Target: SH3 domain-containing protein, from Sphingomonas.

Target sequence: MPIDLRVDAVRGDLADVDLADRVFAPHYAKACAFNVIATTELRAAPSAEAETMVSLNPGEQFDLLDISGGWGWGRSAGAVGYVVSNAIEPL

Starting design, a 78-residue minibinder: MSKKEFEERYKILKEYTKNMTDEEIIEEFYYVADQAEGSKGDPEAHDKLRKNLYLLFLLLQKKGLATKEMFEKVMANQ

A model of the two together, with the target as the first chain:
Amino acid sequence: MPIDLRVDAVRGDLADVDLADRVFAPHYAKACAFNVIATTELRAAPSAEAETMVSLNPGEQFDLLDISGGWGWGRSAGAVGYVVSNAIEPL
Amino acid sequence: MSKKEFEERYKILKEYTKNMTDEEIIEEFYYVADQAEGSKGDPEAHDKLRKNLYLLFLLLQKKGLATKEMFEKVMANQ
């Protein structure tokens, strides 16, 4: 099954451990359940100018895989992308 | 692991490693061994990682690079 970067959490240095049977990567991360606590955007890159993929509302789940530089990388609403870290908190 | 699953995953491994040096593949083995050990509290993740570790061991064995230490790491994660 081909990897689709829009929905499969794979990037150059890191992949979701749930994909370890489909891809090899230098490092794997286990997703951790977070809650969206403020209306925010899931973005294609870790930048406020990056394209919005989908809007997220409070109460939605964000499955966090990596957090750095004020951005969380993970999955929500059926897509993989970046959300500002202050818009999420652990479940 | 089924024969079909083994063949598919080993093909993916060979593609992943095709431009890696022997040293880089050995480093990858030990990284995966550490990740597998750390995943024992998560059976689904552990199952995937231990199988990747086994495939890396087989690749290294075919290259004549597998060691007793590597084998012990594989067995500790079965």

Every structure and every statement about binding here is inferred by computation; nothing was measured in the laboratory.

Round 1: L13M + L49I

Problem: The reference, meaning the best design so far, is for now the starting design. Its L13, on helix 1, packs against the target's F24, and its L49, on helix 3, packs against the target's V17 and Y28. Both edits swap one greasy side chain for another. Does the interface tolerate the change of shape?

Solution: The double edit comes out far behind in the prediction, so the reference stands. The model offers no trustworthy pose, and so no new contacts to read. Since both replacements are still hydrophobic, the shape of the side chains probably matters as well as their greasiness, though the pair cannot say at which position.

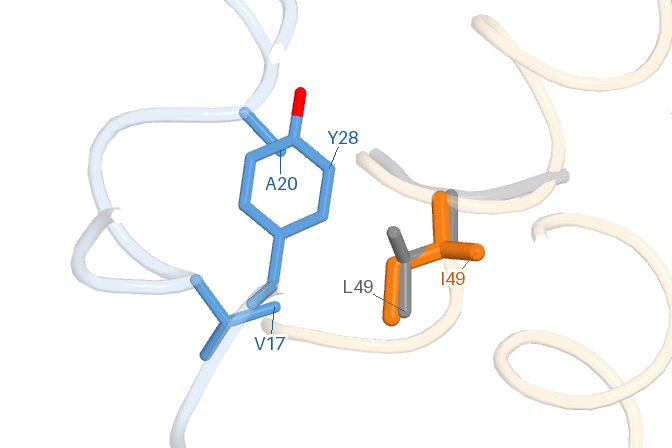
Close-up of L49I near the target's V17, A20 and Y28, laid onto the earlier pose, with the old side chain gray, the new one orange and the target blue. In every panel, a dashed line is a polar contact in that particular model; the text counts only contacts that most of the models share.

Round 2: I12M + L13Y

Problem: I12 and L13 are neighbors on helix 1, and both rest on the target's F24. The edits put a flexible methionine at 12 and a larger, aromatic tyrosine at 13. Can F24 accept this new pair of partners?

Solution: Predicted affinity falls sharply, and the reference is kept. No reliable placement of the binder emerges, so what M12 and Y13 would touch is unknown. Y13 is bulkier than leucine and carries a polar hydroxyl, which may suit the spot poorly, but M12 could equally be at fault.

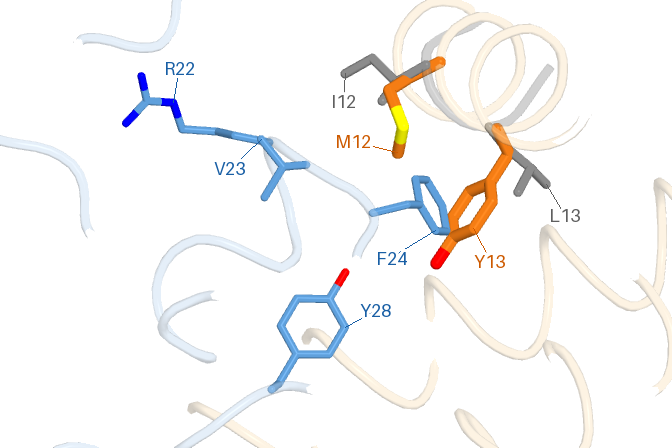
Close-up of I12M and L13Y by the target's R22, V23, F24 and Y28, laid onto the earlier pose.

Round 3: E28I + N52L

Problem: E28, on helix 2, only grazes the target's A25 and P26. N52, on helix 3, does more: its side chain hydrogen-bonds to the backbone of A20 and packs on F24. Both edits replace a polar residue with a greasy one. Is extra hydrophobic surface worth the loss of polarity?

Solution: Not here: predicted affinity decreases by a wide margin, and neither edit is carried forward. The predicted complex is too uncertain to show replacement contacts. Leucine's side chain cannot make the hydrogen bond that asparagine made to A20, a likely cost, although E28I changes at the same time.

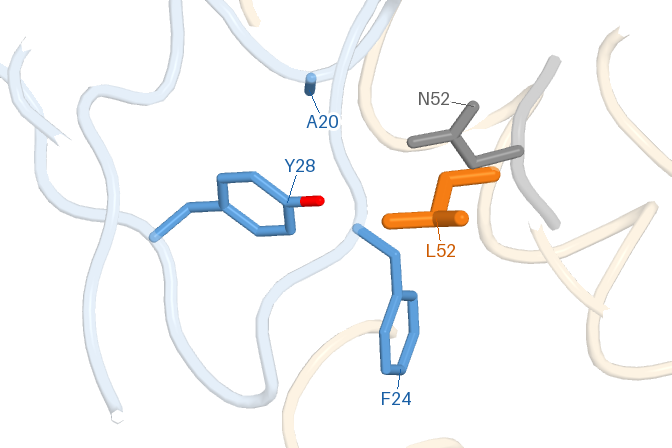
Close-up of N52L beside the target's A20, F24 and Y28.

Round 4: R9K + I12K

Problem: On helix 1, R9 packs on the target's D21, while I12 packs on F24. One edit keeps the positive charge at 9; the other introduces a positive charge at 12. What happens to this face of the helix?

Solution: The variant lands far behind the reference, which remains unchanged. Its binding pose is not predicted with any assurance, so neither lysine can be assigned a contact. A charged side chain is probably a poor replacement for a greasy one against F24, but the result belongs to the pair, and R9K is not cleared.

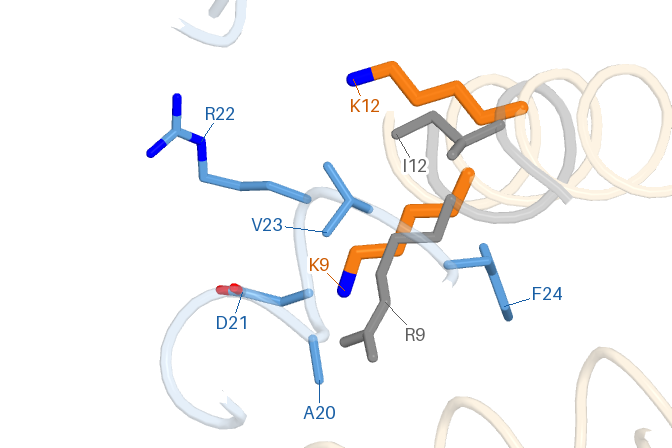
Close-up of R9K and I12K around the target's A20, D21, R22, V23 and F24, laid onto the earlier pose.

Round 5: I12F

Problem: Position 12 now changes alone. I12 packs on the target's F24, and phenylalanine is hydrophobic too, but larger and aromatic. Would one aromatic ring welcome another?

Solution: Predicted affinity drops steeply, and I12 stays in the reference. The modelled complex loses its definition, leaving no dependable contacts for F12. With greasiness preserved and only this residue altered, the added bulk is the likeliest problem.

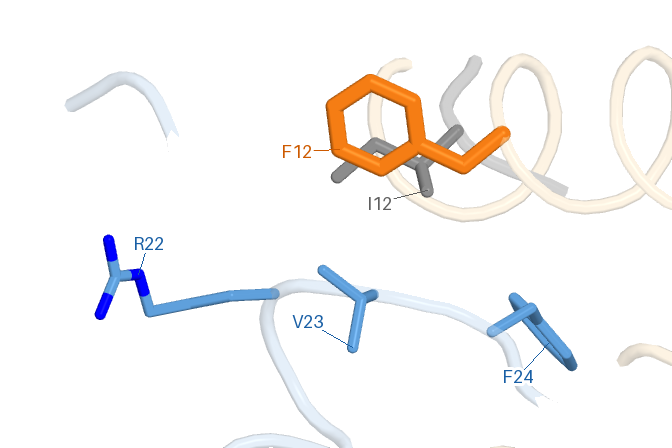
Close-up of I12F with the target's R22, V23 and F24.

Round 6: L13F + D42N

Problem: L13 packs on the target's F24 from helix 1. D42 sits in a loop and forms a salt bridge with the target's K30. The edits enlarge the first side chain and remove the negative charge from the second. Which matters more, and can this round tell us?

Solution: The pair comes out far behind in the prediction, and the reference holds. There is no settled pose from which to read contacts for F13 or N42. Asparagine is neutral, so it cannot keep the salt bridge with K30; that loss may contribute, but the share owed to L13F stays hidden.

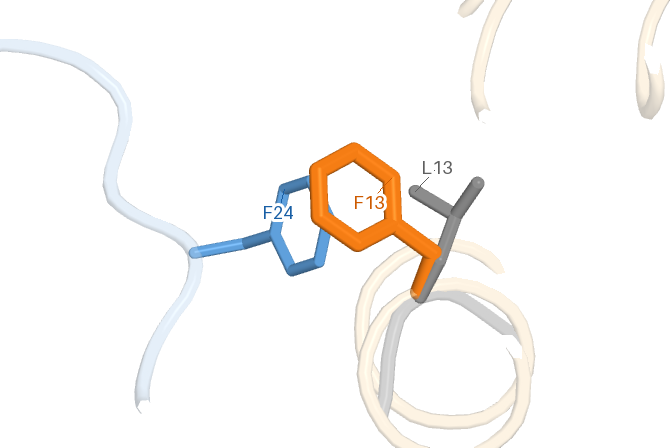
Close-up of L13F against the target's F24, laid onto the earlier pose.

Round 7: L55Y

Problem: L55 lies toward the end of helix 3 and makes only slight contact with the target's F24. Tyrosine is larger and aromatic, with a hydroxyl at its tip. Can it turn a marginal contact into a useful one?

Solution: The prediction says no, and emphatically: predicted affinity falls a long way, and L55 is retained. The model cannot place the variant confidently, so no gain at F24 can be claimed. Tyrosine's size or its polar group may be unwelcome, and this edit alone does not separate the two.

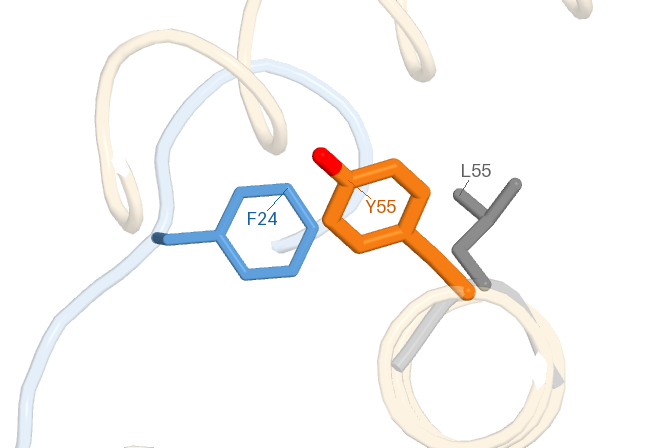
Close-up of L55Y near the target's F24, laid onto the earlier pose.

Round 8: I12E

Problem: Back to position 12, where isoleucine packs on the target's F24. Glutamate brings a negative charge. Could charge succeed at this spot?

Solution: Predicted affinity decreases greatly, and the reference keeps I12. Any contacts of E12 remain undefined, because no credible complex is predicted. A charged group is a poor match for the hydrophobic ring of F24, which is the probable reason.

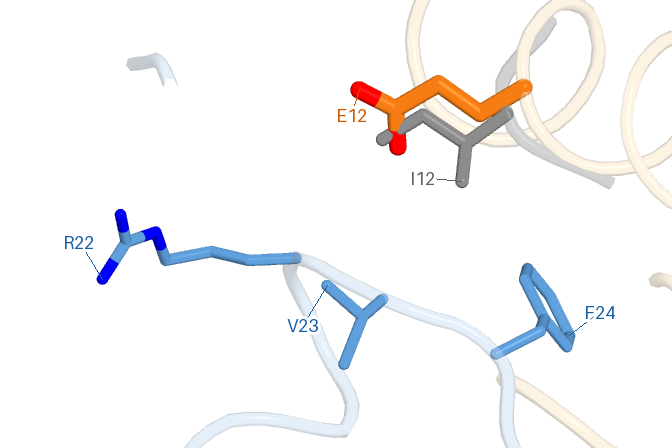
Close-up of I12E facing the target's R22, V23 and F24, laid onto the earlier pose.

Round 9: K48R

Problem: K48, on helix 3, is a busy residue: its side chain hydrogen-bonds to the backbone of the target's D18 and packs on A20 and D21. Arginine is also positively charged, and it can form hydrogen bonds too. Is the exchange harmless?

Solution: Far from it: the variant trails the reference by a large margin, so K48 stays. The arginine's own contacts cannot be read, since the predicted arrangement is unreliable. Charge is conserved, so arginine's larger head group is the more likely source of trouble.

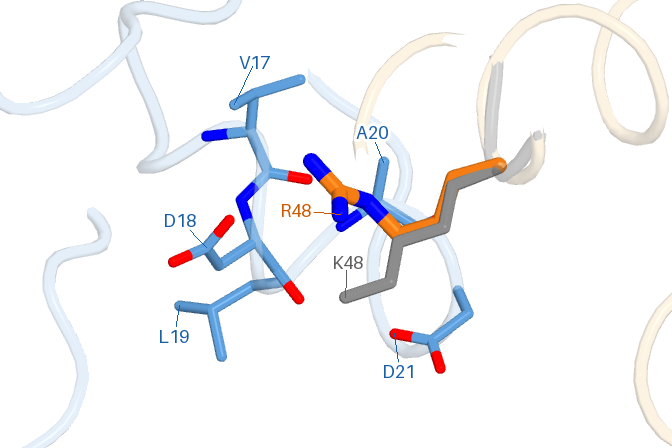
Close-up of K48R among the target's V17, D18, L19, A20 and D21, laid onto the earlier pose.

Round 10: E28P + K48P

Problem: E28 skims the target's A25 and P26 from helix 2, and K48 holds the D18 backbone while packing on A20 and D21 from helix 3. Both edits install proline. What does proline do within a helix?

Solution: Predicted affinity plunges, and neither proline enters the reference. The computed complex gives no firm contacts for either one. Proline tends to disrupt helices, so the binder's own fold may suffer as well as its interface, and the two positions cannot be judged separately.

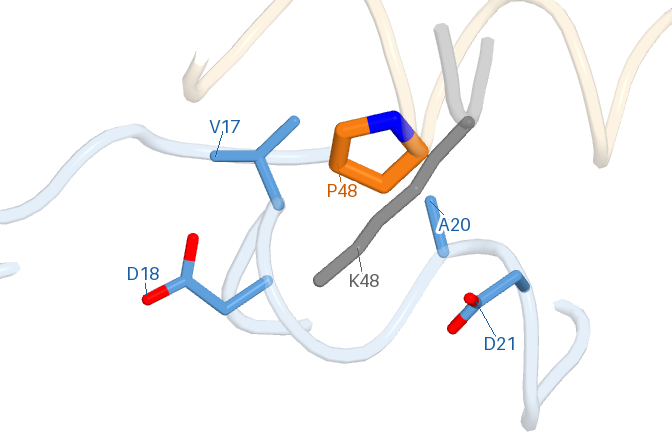
Close-up of K48P by the target's V17, D18, A20 and D21.

Round 11: Y16I

Problem: Y16, on helix 1, packs on the target's F24 and A25. Isoleucine keeps a hydrophobic side chain but gives up the aromatic ring and the hydroxyl. Is greasiness alone enough?

Solution: Apparently not, for the edit comes out well behind in the prediction and Y16 is kept. Nothing certain can be said of where I16 would sit. The smaller side chain probably covers less of F24 and A25 than tyrosine does.

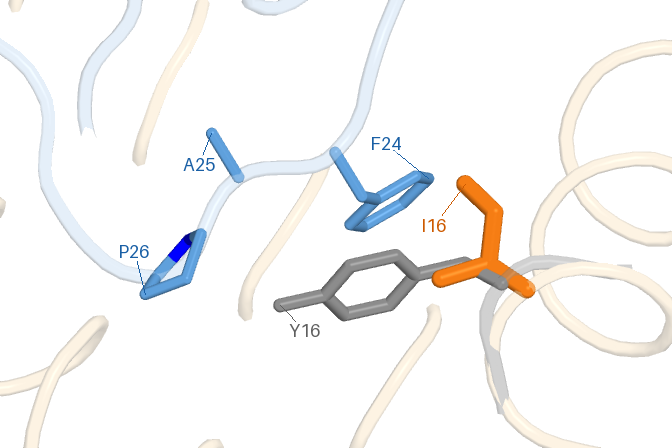
Close-up of Y16I next to the target's F24, A25 and P26, laid onto the earlier pose.

Round 12: R9L

Problem: R9 packs on the target's D21, a positive residue beside a negative one. Leucine is neutral and hydrophobic. Does the charge at 9 matter?

Solution: Predicted affinity falls heavily, and the reference retains R9. With the pose unresolved, L9 has no contacts to report. Losing a positive charge beside D21 is a likely reason, and here no second edit clouds the result.

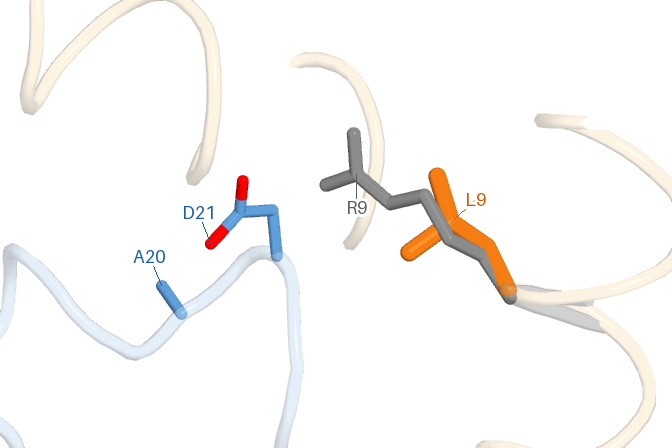
Close-up of R9L at the target's A20 and D21, laid onto the earlier pose.

Round 13: L55F

Problem: L55 and its faint touch on the target's F24 return. Phenylalanine is close to the tyrosine of round 7, but without the hydroxyl. If that polar group was the difficulty, should this version fare better?

Solution: It also finishes far behind the reference, which keeps L55. The model again fails to commit to a binding arrangement. As both aromatic residues lose, with or without the hydroxyl, bulk at 55 becomes the more likely culprit.

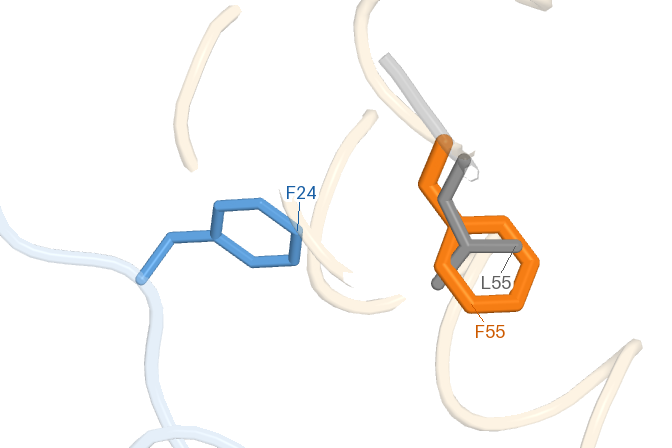
Close-up of L55F and the target's F24.

Round 14: D42R + L55S

Problem: D42 pairs with the target's K30 in a salt bridge, and L55 lightly touches F24. One edit reverses the charge at 42; the other puts a small polar residue at 55. How does the interface respond?

Solution: Predicted affinity decreases markedly, and both original residues remain. No dependable contacts can be drawn for R42 or S55. Arginine and K30 are both positive and should repel, which probably hurts, though L55S may also share the blame.

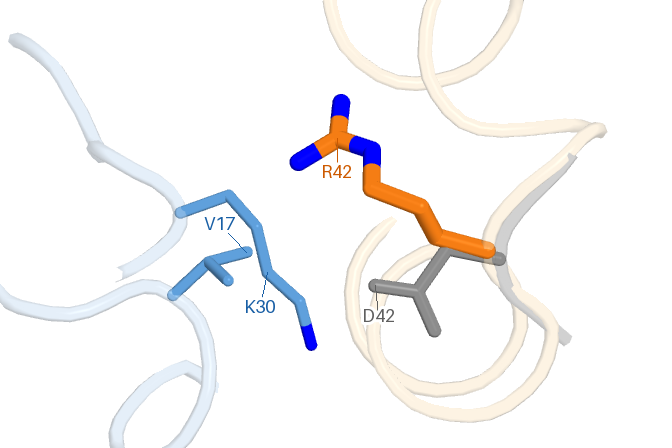
Close-up of D42R near the target's V17 and K30, laid onto the earlier pose.

Round 15: Y31D

Problem: Y31, on helix 2, packs on the target's H27. Aspartate is much smaller, negatively charged and not aromatic. What becomes of this edge of the interface when the ring goes?

Solution: Predicted affinity rises by a large amount, and Y31D is carried forward into a new reference. D31 itself makes only light contact with P26 and H27. Its neighbors do more: E28 now packs on P26, while Q35 packs on H27 and its side chain hydrogen-bonds to the backbone of P26. Removing the bulky tyrosine may give these residues room to engage.

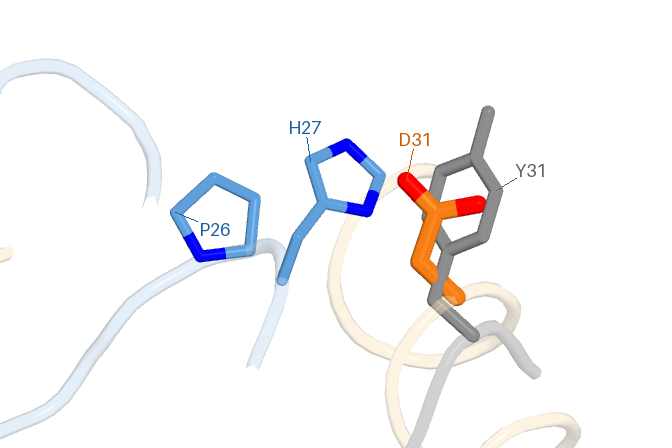
Close-up of Y31D with the target's P26 and H27.

Round 16: V32L + L56S

Problem: The reference now contains D31. Next to it on helix 2, V32 just reaches the target's A25; L56, on helix 3, has no steady contact with the target. The edits lengthen the first side chain and make the second small and polar. Can changes at such quiet positions matter?

Solution: They can: the pair comes out far ahead in the prediction, and both edits join the reference. Yet L32 only brushes Y28, and S56 still has no steady contact. The direct contacts therefore do not explain the size of the gain, and the credit cannot be divided between the two edits.

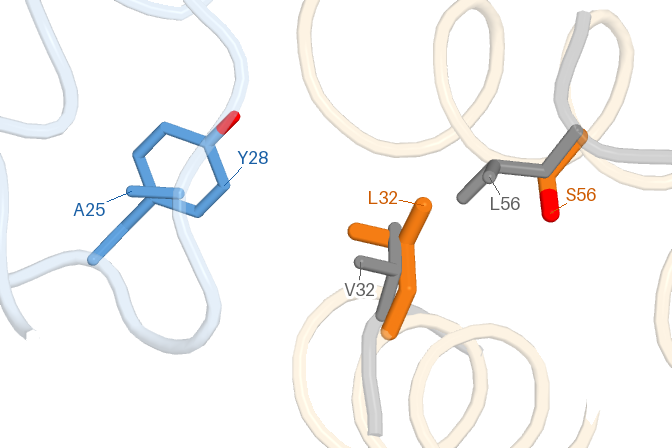
Close-up of V32L and L56S, with the target's A25 and Y28.

The best design overall is this last reference, the starting design plus Y31D, V32L and L56S, and it is predicted to bind far better than the start.

Final design: MSKKEFEERYKILKEYTKNMTDEEIIEEFYDLADQAEGSKGDPEAHDKLRKNLYLSFLLLQKKGLATKEMFEKVMANQ

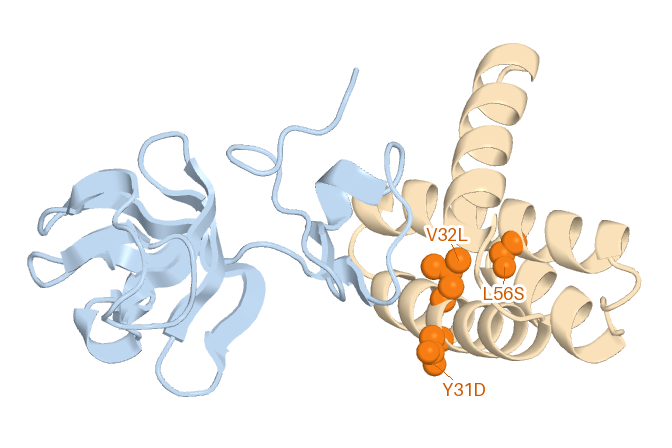
The whole final complex, target pale blue and binder pale orange, with the side chains that differ from the start shown as orange spheres.

What this target wants from a binder

The predictions favor a hydrophobic patch on helix 1 set against the target's F24. At position 12, isoleucine is preferred: phenylalanine and glutamate each fail alone, and methionine and lysine fail in pairs. Leucine at 13 is the safe choice, though every alternative there was tried alongside another edit. Y16 should keep its aromatic ring, since isoleucine does worse by itself.

Charge matters at the edges. R9 suits D21, and leucine there loses on its own; lysine remains unsettled because it came with I12K. D42 suits K30, and neutral or positive replacements are best avoided, with the caution that both were tested in pairs.

On helix 3, K48 reaches the D18 backbone and packs on A20 and D21, and even arginine is a poor substitute. N52 hydrogen-bonds to the A20 backbone, so a polar side chain looks sensible, although N52L was never isolated. A45 and L49 supply small and greasy contacts to V17, with L49 also meeting Y28; A45 was not varied, and L49I was tested only in a pair. At 55, aromatic bulk is disfavored.

On helix 2, the predictions favor a small, acidic residue at 31 over tyrosine, with E28 and Q35 meeting P26, H27 and Y28 around it. Leucine at 32 and serine at 56 are worth keeping together, because their benefit is predicted only as a pair and its cause remains open.